A phenylalanine on a β-strand, with a tyrosine and several glutamates as its neighbors, was the most distinctive residue of the site addressed here. The target was a DUF2283 domain-containing protein from Cyanobacteriota, possibly a single domain of it, and the binder was an antibody Fv. All structures and outcomes were computed, so each verdict reflects a prediction and not an experiment.

Target sequence: MKVIYDATKDILQIVFKDAPVEYFSEDRSGVTIDYDADDQIVALEIQAASKLVDNPRAVDHAVMD

Starting design: VH: EVQLQESGPGLVKPGGSLSLSCAASGFSLDGFRSSWVRQTPERGLEWVAYISVTEFTQYAPSTVKGRFTVSRDNAKNTLYLQMNSLTSEDTAVYYCAAKLYDGGSKTDYWGQGTLVTVSS VL: DIQMTQSPASLSASVGDRVTITCRASENVDDLLAWYQQKPGKSPKLLVYNLEDLAEGVPSRFSGSGSGTDFSLTISSLQPEDFATYYCQHIYKRSFTFGSGTKLEIK

Here is the predicted structure of the unmutated complex.
């Protein structure tokens, strides 16, 4: 899983898998959702990420067993 | 102050090609989802193409039929629509638009429109 | 493709009237519906998104409603500046289809 923050554009991208994008849609909150040919999510794209996420430059990652 | 401005009107023969441009001023396009929408009196508004903030492109399949390509040049702050194999049914006013939703409000900027005429 | 059927095609009303314009989708669009206003010679202007959310600067006399496949735009007290053509649009999944439009004429 990749998390990419473009600070110049203020765009946060979360890539779930390395698969070709077939189409995208927008949800009610304005998040762009990229889908593959099997309608599975490939990535999320968030505009104006600094308004939606407290610190888009940092990610806290934890694994709970 | 905020403005989208499409290239001037175009006249092209059937089977020909035309490239439209849309220059943004007062804001940067590269943070916005962008689109082309066209309009005729008979059909009203029709979406043509969208381009995501990561530059993935999506087209209206029954309208475009693989003939059009949208692109964005962030350095020039300009959106483009390349139109090939034009027919008289492509005669319309073409608008560019830019959209941003920050979770609280939705920004929706539109150009003034430019007439494309496909005629012998 | 999801088809958008808009009615009526045209409507005449007087200043102060309550006006309702309808839009029907051929399948459920998950309330991802917008309304646009367009005045002659002008570009479209977003009025409503996500079914009932007013865009910034839009007067409160405009309201969106509906669910699933049946949607309405209501103007509670028609003003002279509301003379325009109104379009619905869904943005559900792969397509972003507009309705055919409703031309609102003031008597």
């Amino acid at each position: 899983m990749k998390v990419i923050y473009d600070a110049t554009k203020d765009i946060l991208q979360i890539v779930f898998k390395d698969a070709p994008v077939e189409y995208f849609s927008e949800d009610r909150s304005g998040v762009t959702i990229d889908y593959d040919a099997d309608d599975q999510i490939v990535a999320l794209e968030i505009q104006a990420a600094s308004k939606l996420v407290d610190n888009p430059r940092a990610v806290d990652h934890a694994v709970m067993d | 102050e905020v403005q989208l401005q499409e290239s001037g009107p175009g006249l092209v023969k059937p089977g020909g090609s035309l490239s439209l441009s849309c220059a943004a001023s007062g804001f940067s396009l590269d943070g916005f989802r962008s689109s082309w929408v066209r309009q005729t009196p008979e059909r009203g508004l029709e979406w043509v193409a969208y381009i995501s903030v990561t530059e993935f492109t999506q087209y209206a399949p029954s309208t475009v039929k693989g003939r059009f390509t949208v692109s964005r040049d962030n350095a020039k702050n300009t959106l483009y629509l390349q139109m090939n194999s034009l027919t008289s049914e492509d005669t319309a006013v073409y608008y560019c638009a830019a959209k941003l939703y920050d979770g609280g409000s939705k920004t929706d900027y539109w150009g003034q429109g430019t007439l494309v005429t496909v005629s012998s | 493709d999801i088809q958008m059927t808009q009615s009526p095609a045209s409507l005449s009303a007087s200043v102060g009237d309550r006006v309702t314009i309808t839009c029907r989708a051929s399948e459920n669009v998950d309330d991802l519906l917008a309304w646009y206003q367009q005045k002659p010679g002008k570009s479209p202007k977003l009025l409503v998104y996500n079914l009932e959310d007013l865009a910034e600067g839009v007067p409160s006399r405009f309201s969106g409603s509906g669910s699933g496949t049946d949607f309405s735009l209501t103007i509670s007290s028609l003003q002279p500046e509301d003379f325009a053509t109104y379009y619905c649009q869904h943005i559900y999944k792969r397509s972003f289809t507009f309705g055919s439009g409703t031309k609102l004429e003031i008597k």

Residues were numbered sequentially along each chain, not by an antibody scheme. Binder residues are marked heavy-chain or light-chain, and each variant was made from, and compared with, the best design so far.

The first variant combined heavy-chain D30W, in CDR-H1, with light-chain K93N, in CDR-L3, and was disfavored by the calculation. The tryptophan kept the aspartate's contact with target Lys9 and also reached Thr8, while light-chain position 93 only grazed the target with either side chain. Heavy-chain Val53 lost its contact with target Glu45. Extra bulk at this loop brought no evident benefit, but neither replacement could be blamed individually.

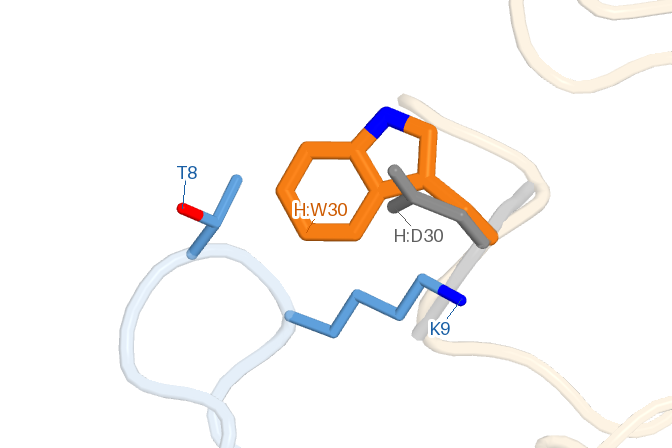
Heavy-chain D30W is shown beside target Thr8 and Lys9, with the old side chain in gray, the new one in orange and target residues in blue. Each close-up shows one of several predicted models, with close polar atoms joined by dashes; the text follows the consensus of the predictions, so the two can differ.

Heavy-chain R33K, in CDR-H1, was predicted to be tolerated, with no clear gain or loss. Like the arginine, the lysine formed a salt bridge with target Glu26 and a hydrogen bond with Thr32, although it rested against Gln47 instead of Phe24. Either positive side chain apparently met the needs of this acidic, polar patch. The starting design was retained.

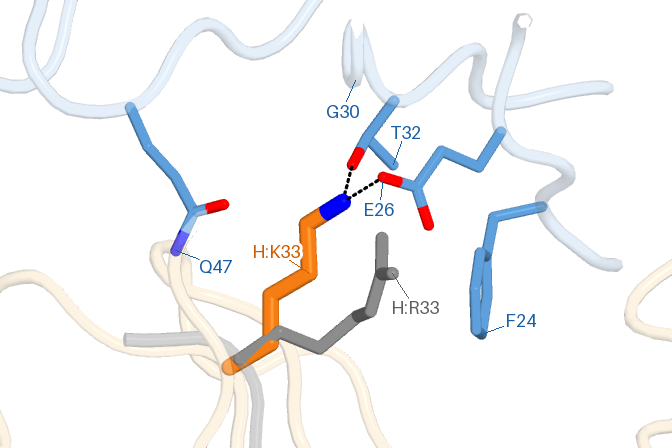
Heavy-chain R33K is shown with target Phe24, Glu26, Gly30, Thr32 and Gln47.

Heavy-chain D102K, in CDR-H3, was predicted to impair binding. The aspartate had formed a salt bridge with Lys51 on a target helix, whereas the lysine left that residue and lay against Ala48. Reversing the charge removed an attraction and brought like charges into the same neighborhood, which probably accounted for the loss.

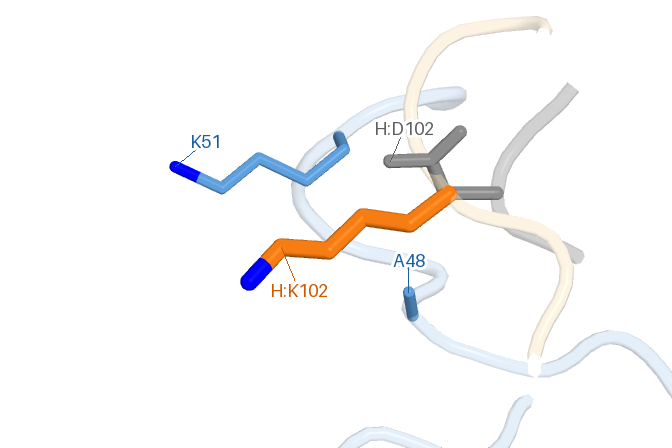
Heavy-chain D102K is shown with target Ala48 and Lys51.

Heavy-chain Y101R, also in CDR-H3, was predicted to be harmless but no better, and was not kept. The arginine preserved the tyrosine's packing against target Ser29 and Gly30 and its main-chain hydrogen bond to Gln47. It added a hydrogen bond to the backbone of target Arg28, while light-chain Ile91 lost contact with Glu26. An aromatic ring therefore seemed unnecessary for covering this loop.

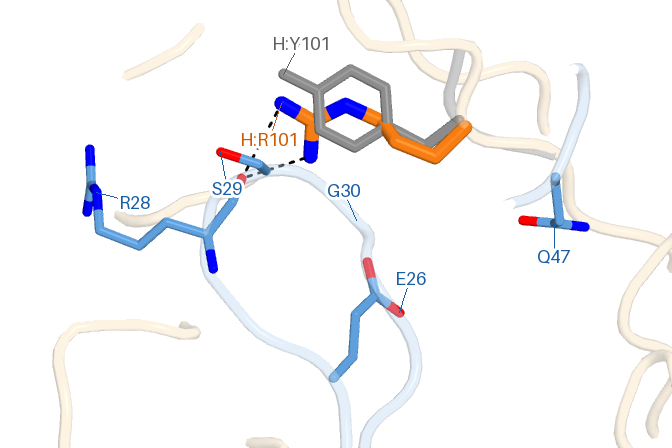
Heavy-chain Y101R is shown with target Glu26, Arg28, Ser29, Gly30 and Gln47.

The calculation was indifferent to heavy-chain G31R, in CDR-H1. The main-chain hydrogen bond to target Gln47 survived, and the new side chain lay along Lys9 and bonded to the backbone of Thr8. These gains may have been offset elsewhere, since heavy-chain Tyr101 lost its bond to Gln47 and heavy-chain Val53 its contact with Glu45. The glycine stayed.

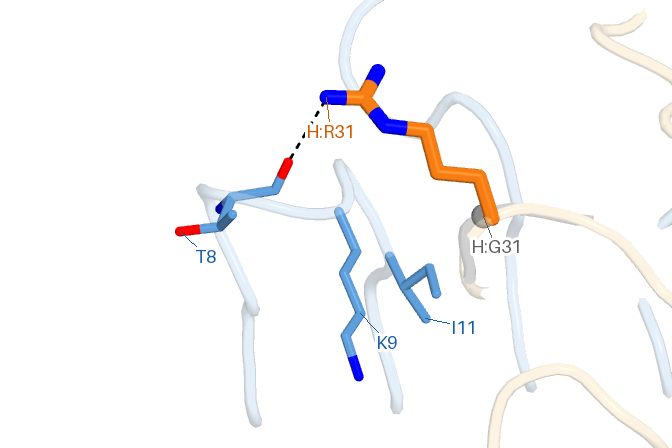
Heavy-chain G31R is shown with target Thr8, Lys9 and Ile11.

Heavy-chain Q58R, in CDR-H2, was predicted to diminish binding. The glutamine had packed against target Tyr23 and Phe24 and hydrogen-bonded to the Phe24 backbone. The arginine did none of this and only brushed Glu22, while heavy-chain Ser52, Val53 and Thr54 also lost packing contacts. An amide of the right length evidently suited this strand better than a longer, charged side chain, despite the acidic residues nearby.

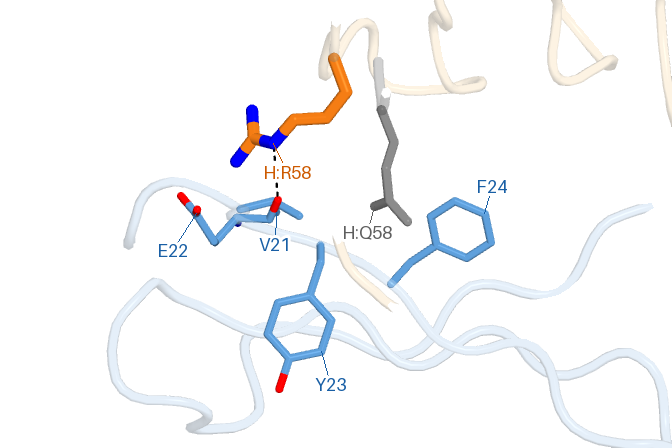
Heavy-chain Q58R is shown with target Val21, Glu22, Tyr23 and Phe24.

Heavy-chain T54H, in CDR-H2, together with heavy-chain L100T, in CDR-H3, was predicted to be severely damaging. The histidine touched target Gln13 and Glu45 but lacked the original threonine's hydrogen bond to Glu45. At position 100, the shorter threonine scarcely reached target Gln47, against which the leucine had packed. Heavy-chain Val53 also lost both of these target residues, and heavy-chain Lys99 lost its main-chain bond to Gln47. The hold on this part of the target appeared to loosen as a whole, although the share of each replacement remained unknown.

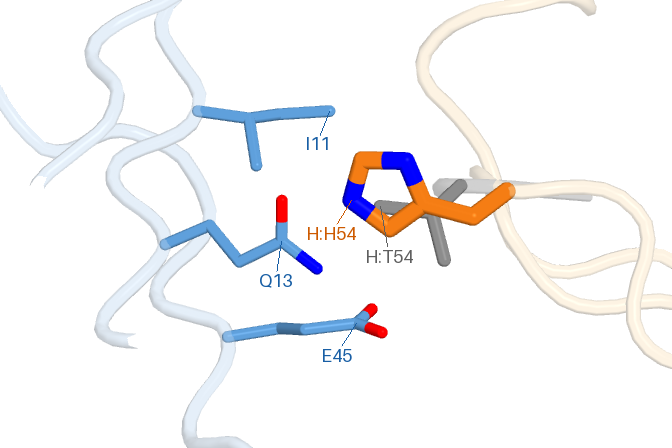
Heavy-chain T54H is shown with target Ile11, Gln13 and Glu45.

Pairing heavy-chain D30G with heavy-chain R33K was predicted to improve binding, and this variant became the best design so far. The glycine made only glancing contact with target Lys9 and Ile11. The lysine held Glu26 and Thr32, packed against Gln47 and now also bonded to the backbone of target Gly30. In CDR-H2, heavy-chain Ser52 and the main chain of heavy-chain Thr54 gained hydrogen bonds to Glu45. Because R33K alone had been neutral, the glycine probably mattered, either by itself or in concert with the lysine. Removing a side chain may have let the neighboring loops settle more closely on the target.

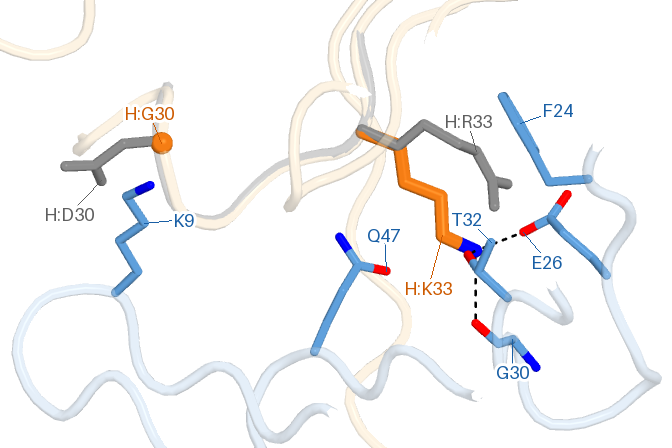
Heavy-chain D30G and R33K are shown with target Lys9, Phe24, Glu26, Gly30, Thr32 and Gln47.

Light-chain R94K, in CDR-L3, was predicted to be tolerated without improving on the new best design, and was not adopted. The lysine still packed against target Tyr23 but did not reproduce the arginine's salt bridge with Glu22. That ion pair seemed to contribute little, as is often true of salt bridges exposed to solvent.

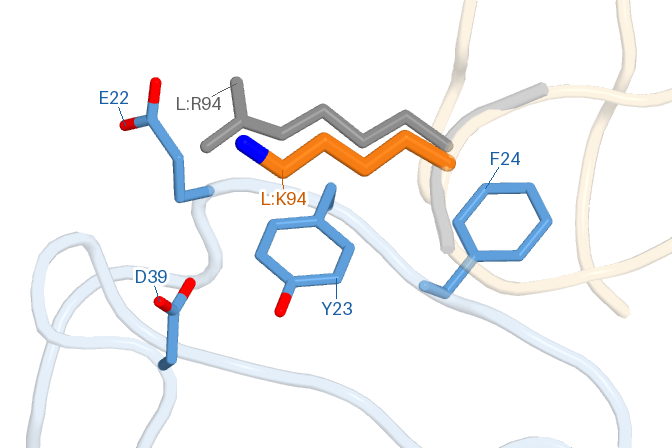
Light-chain R94K is shown with target Glu22, Tyr23, Phe24 and Asp39.

Heavy-chain F56N, in CDR-H2, was predicted to boost binding and was carried forward with D30G and R33K. The phenylalanine had packed against target Val21, Phe24 and Asp34. The asparagine stayed in contact with Val21 and Phe24 and formed hydrogen bonds with Asp34 and Glu45, while the main chain of heavy-chain Val53 also bonded to Glu45. The likely explanation was that a small amide could supply donors to carboxylates that a phenyl ring could only cover.

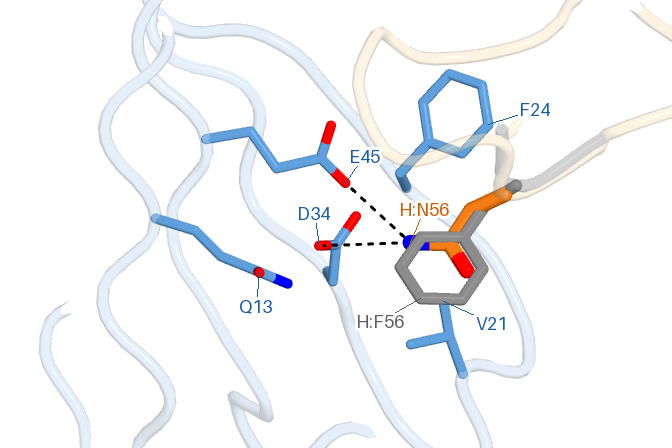
Heavy-chain F56N is shown with target Gln13, Val21, Phe24, Asp34 and Glu45.

Light-chain N50F, in CDR-L2, was strongly disfavored by the calculation. The asparagine had packed against target Arg28 and hydrogen-bonded to its backbone. The phenylalanine spread across Glu26, Arg28 and Gly30 but could not make that bond. Heavy-chain Lys33 lost its bond to target Gly30, and heavy-chain Ser52 and Val53 lost theirs to Glu45, suggesting that a bulky ring on this polar loop disturbed the seating of the whole Fv.

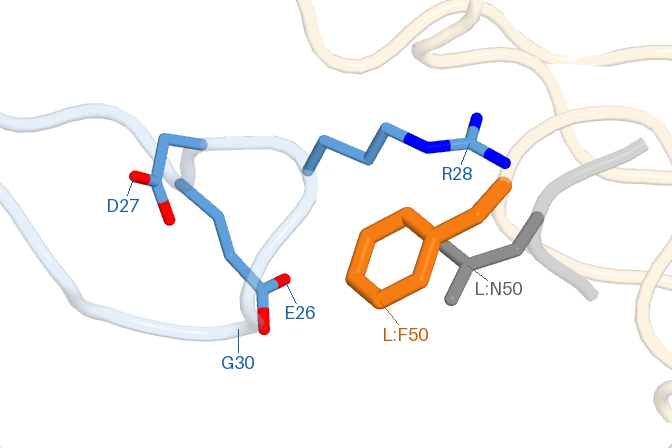
Light-chain N50F is shown with target Glu26, Asp27, Arg28 and Gly30.

Combining light-chain N50F with light-chain F96H, in CDR-L3, was predicted to be harmful, though less so than N50F alone. Here the new phenylalanine lay against target Glu26, Asp27 and Arg28 and bonded to Arg28 through its own main chain. The histidine made no lasting target contact, whereas light-chain Phe96 had packed against Phe24. The same heavy-chain hydrogen bonds disappeared again. Heavy-chain Lys106 gained a salt bridge with Glu26, but the contacts did not clearly explain the milder penalty.

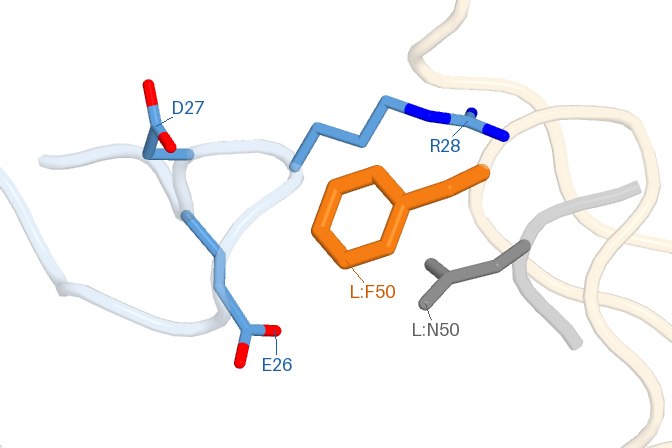
Light-chain N50F is shown in the double variant, with target Glu26, Asp27 and Arg28.

Heavy-chain G30E was predicted to impair binding. The glutamate packed against target Lys9, which the glycine had hardly touched, but formed no salt bridge with it, and heavy-chain Val53 lost its main-chain bond to Glu45. Together with the aspartate and tryptophan designs, this suggested that leaving room at position 30 was worth more than touching Lys9.

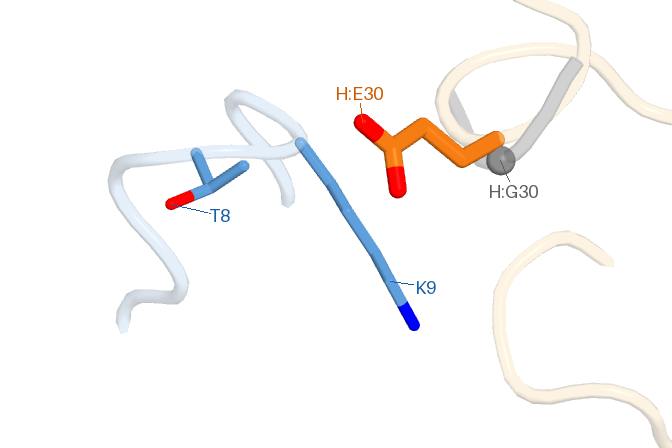
Heavy-chain G30E is shown with target Thr8 and Lys9.

On its own, light-chain F96H was disfavored by the calculation. The smaller, more polar histidine only skimmed target Phe24, where the phenylalanine had packed ring against ring. Heavy-chain Val53 and Thr54 lost their main-chain bonds to Glu45, and heavy-chain Gln58 lost contact with Tyr23. The nonpolar contact may thus have helped to keep CDR-H2 in position.

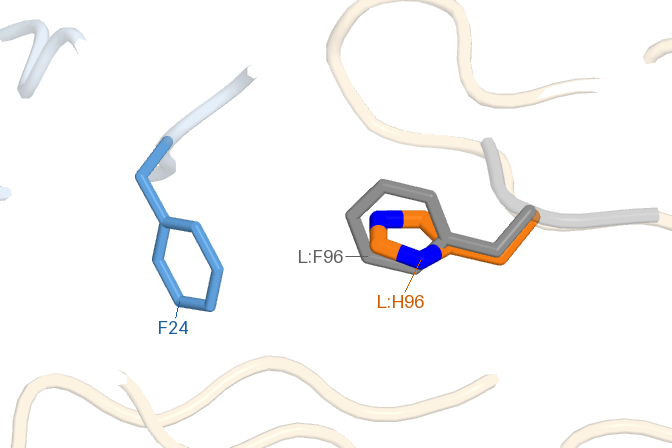
Light-chain F96H is shown with target Phe24.

Heavy-chain N56F, a reversion, together with light-chain F96H was predicted to diminish binding. The restored phenylalanine packed along target Val21 through Phe24 but gave up the hydrogen bonds to Asp34 and Glu45, and the histidine again made no stable contact. Broader packing from the heavy chain did not compensate, in keeping with the earlier single comparisons at both positions.

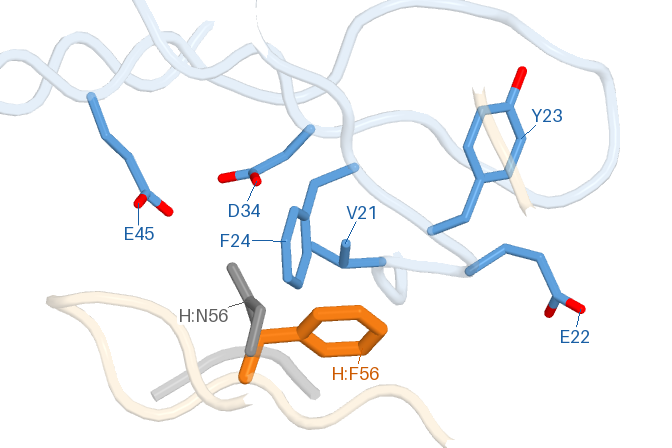
Heavy-chain N56F is shown with target Val21, Glu22, Tyr23, Phe24, Asp34 and Glu45.

The best design overall carried heavy-chain D30G, R33K and F56N, with the light chain unchanged. It was predicted to bind far better than the starting design, and its interface was modelled with confidence.

Final design: VH: EVQLQESGPGLVKPGGSLSLSCAASGFSLGGFKSSWVRQTPERGLEWVAYISVTENTQYAPSTVKGRFTVSRDNAKNTLYLQMNSLTSEDTAVYYCAAKLYDGGSKTDYWGQGTLVTVSS VL: DIQMTQSPASLSASVGDRVTITCRASENVDDLLAWYQQKPGKSPKLLVYNLEDLAEGVPSRFSGSGSGTDFSLTISSLQPEDFATYYCQHIYKRSFTFGSGTKLEIK

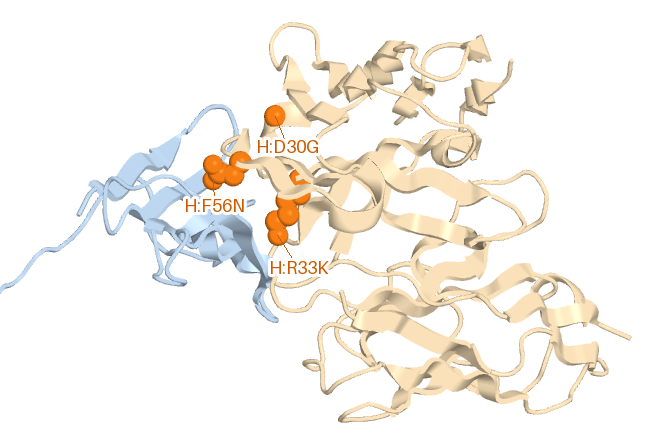
The final complex is shown with the target in pale blue, the binder in pale orange and the side chains that differ from the start as orange spheres.

Taken together, the predictions favored a binder that surrounded target Glu45 and Asp34 with small hydrogen-bond donors, supplied by heavy-chain Ser52, Thr54 and Asn56 and the CDR-H2 main chain. Target Phe24 was best served by light-chain Phe96 against its ring and heavy-chain Gln58 at its backbone, and Gln47 was held by heavy-chain Leu100 and nearby main-chain groups. The favored designs paired a positive heavy-chain residue 33 with target Glu26, an acidic heavy-chain residue 102 with Lys51, and light-chain Asn50 with the Arg28 backbone, while glycine was preferred at heavy-chain position 30. Heavy-chain positions 31 and 101 and light-chain position 94 accepted the replacements tried. The calculations argued against a positive charge facing Lys51, histidine in place of the phenyl ring beside Phe24, and bulky side chains wherever a small polar one already made a hydrogen bond.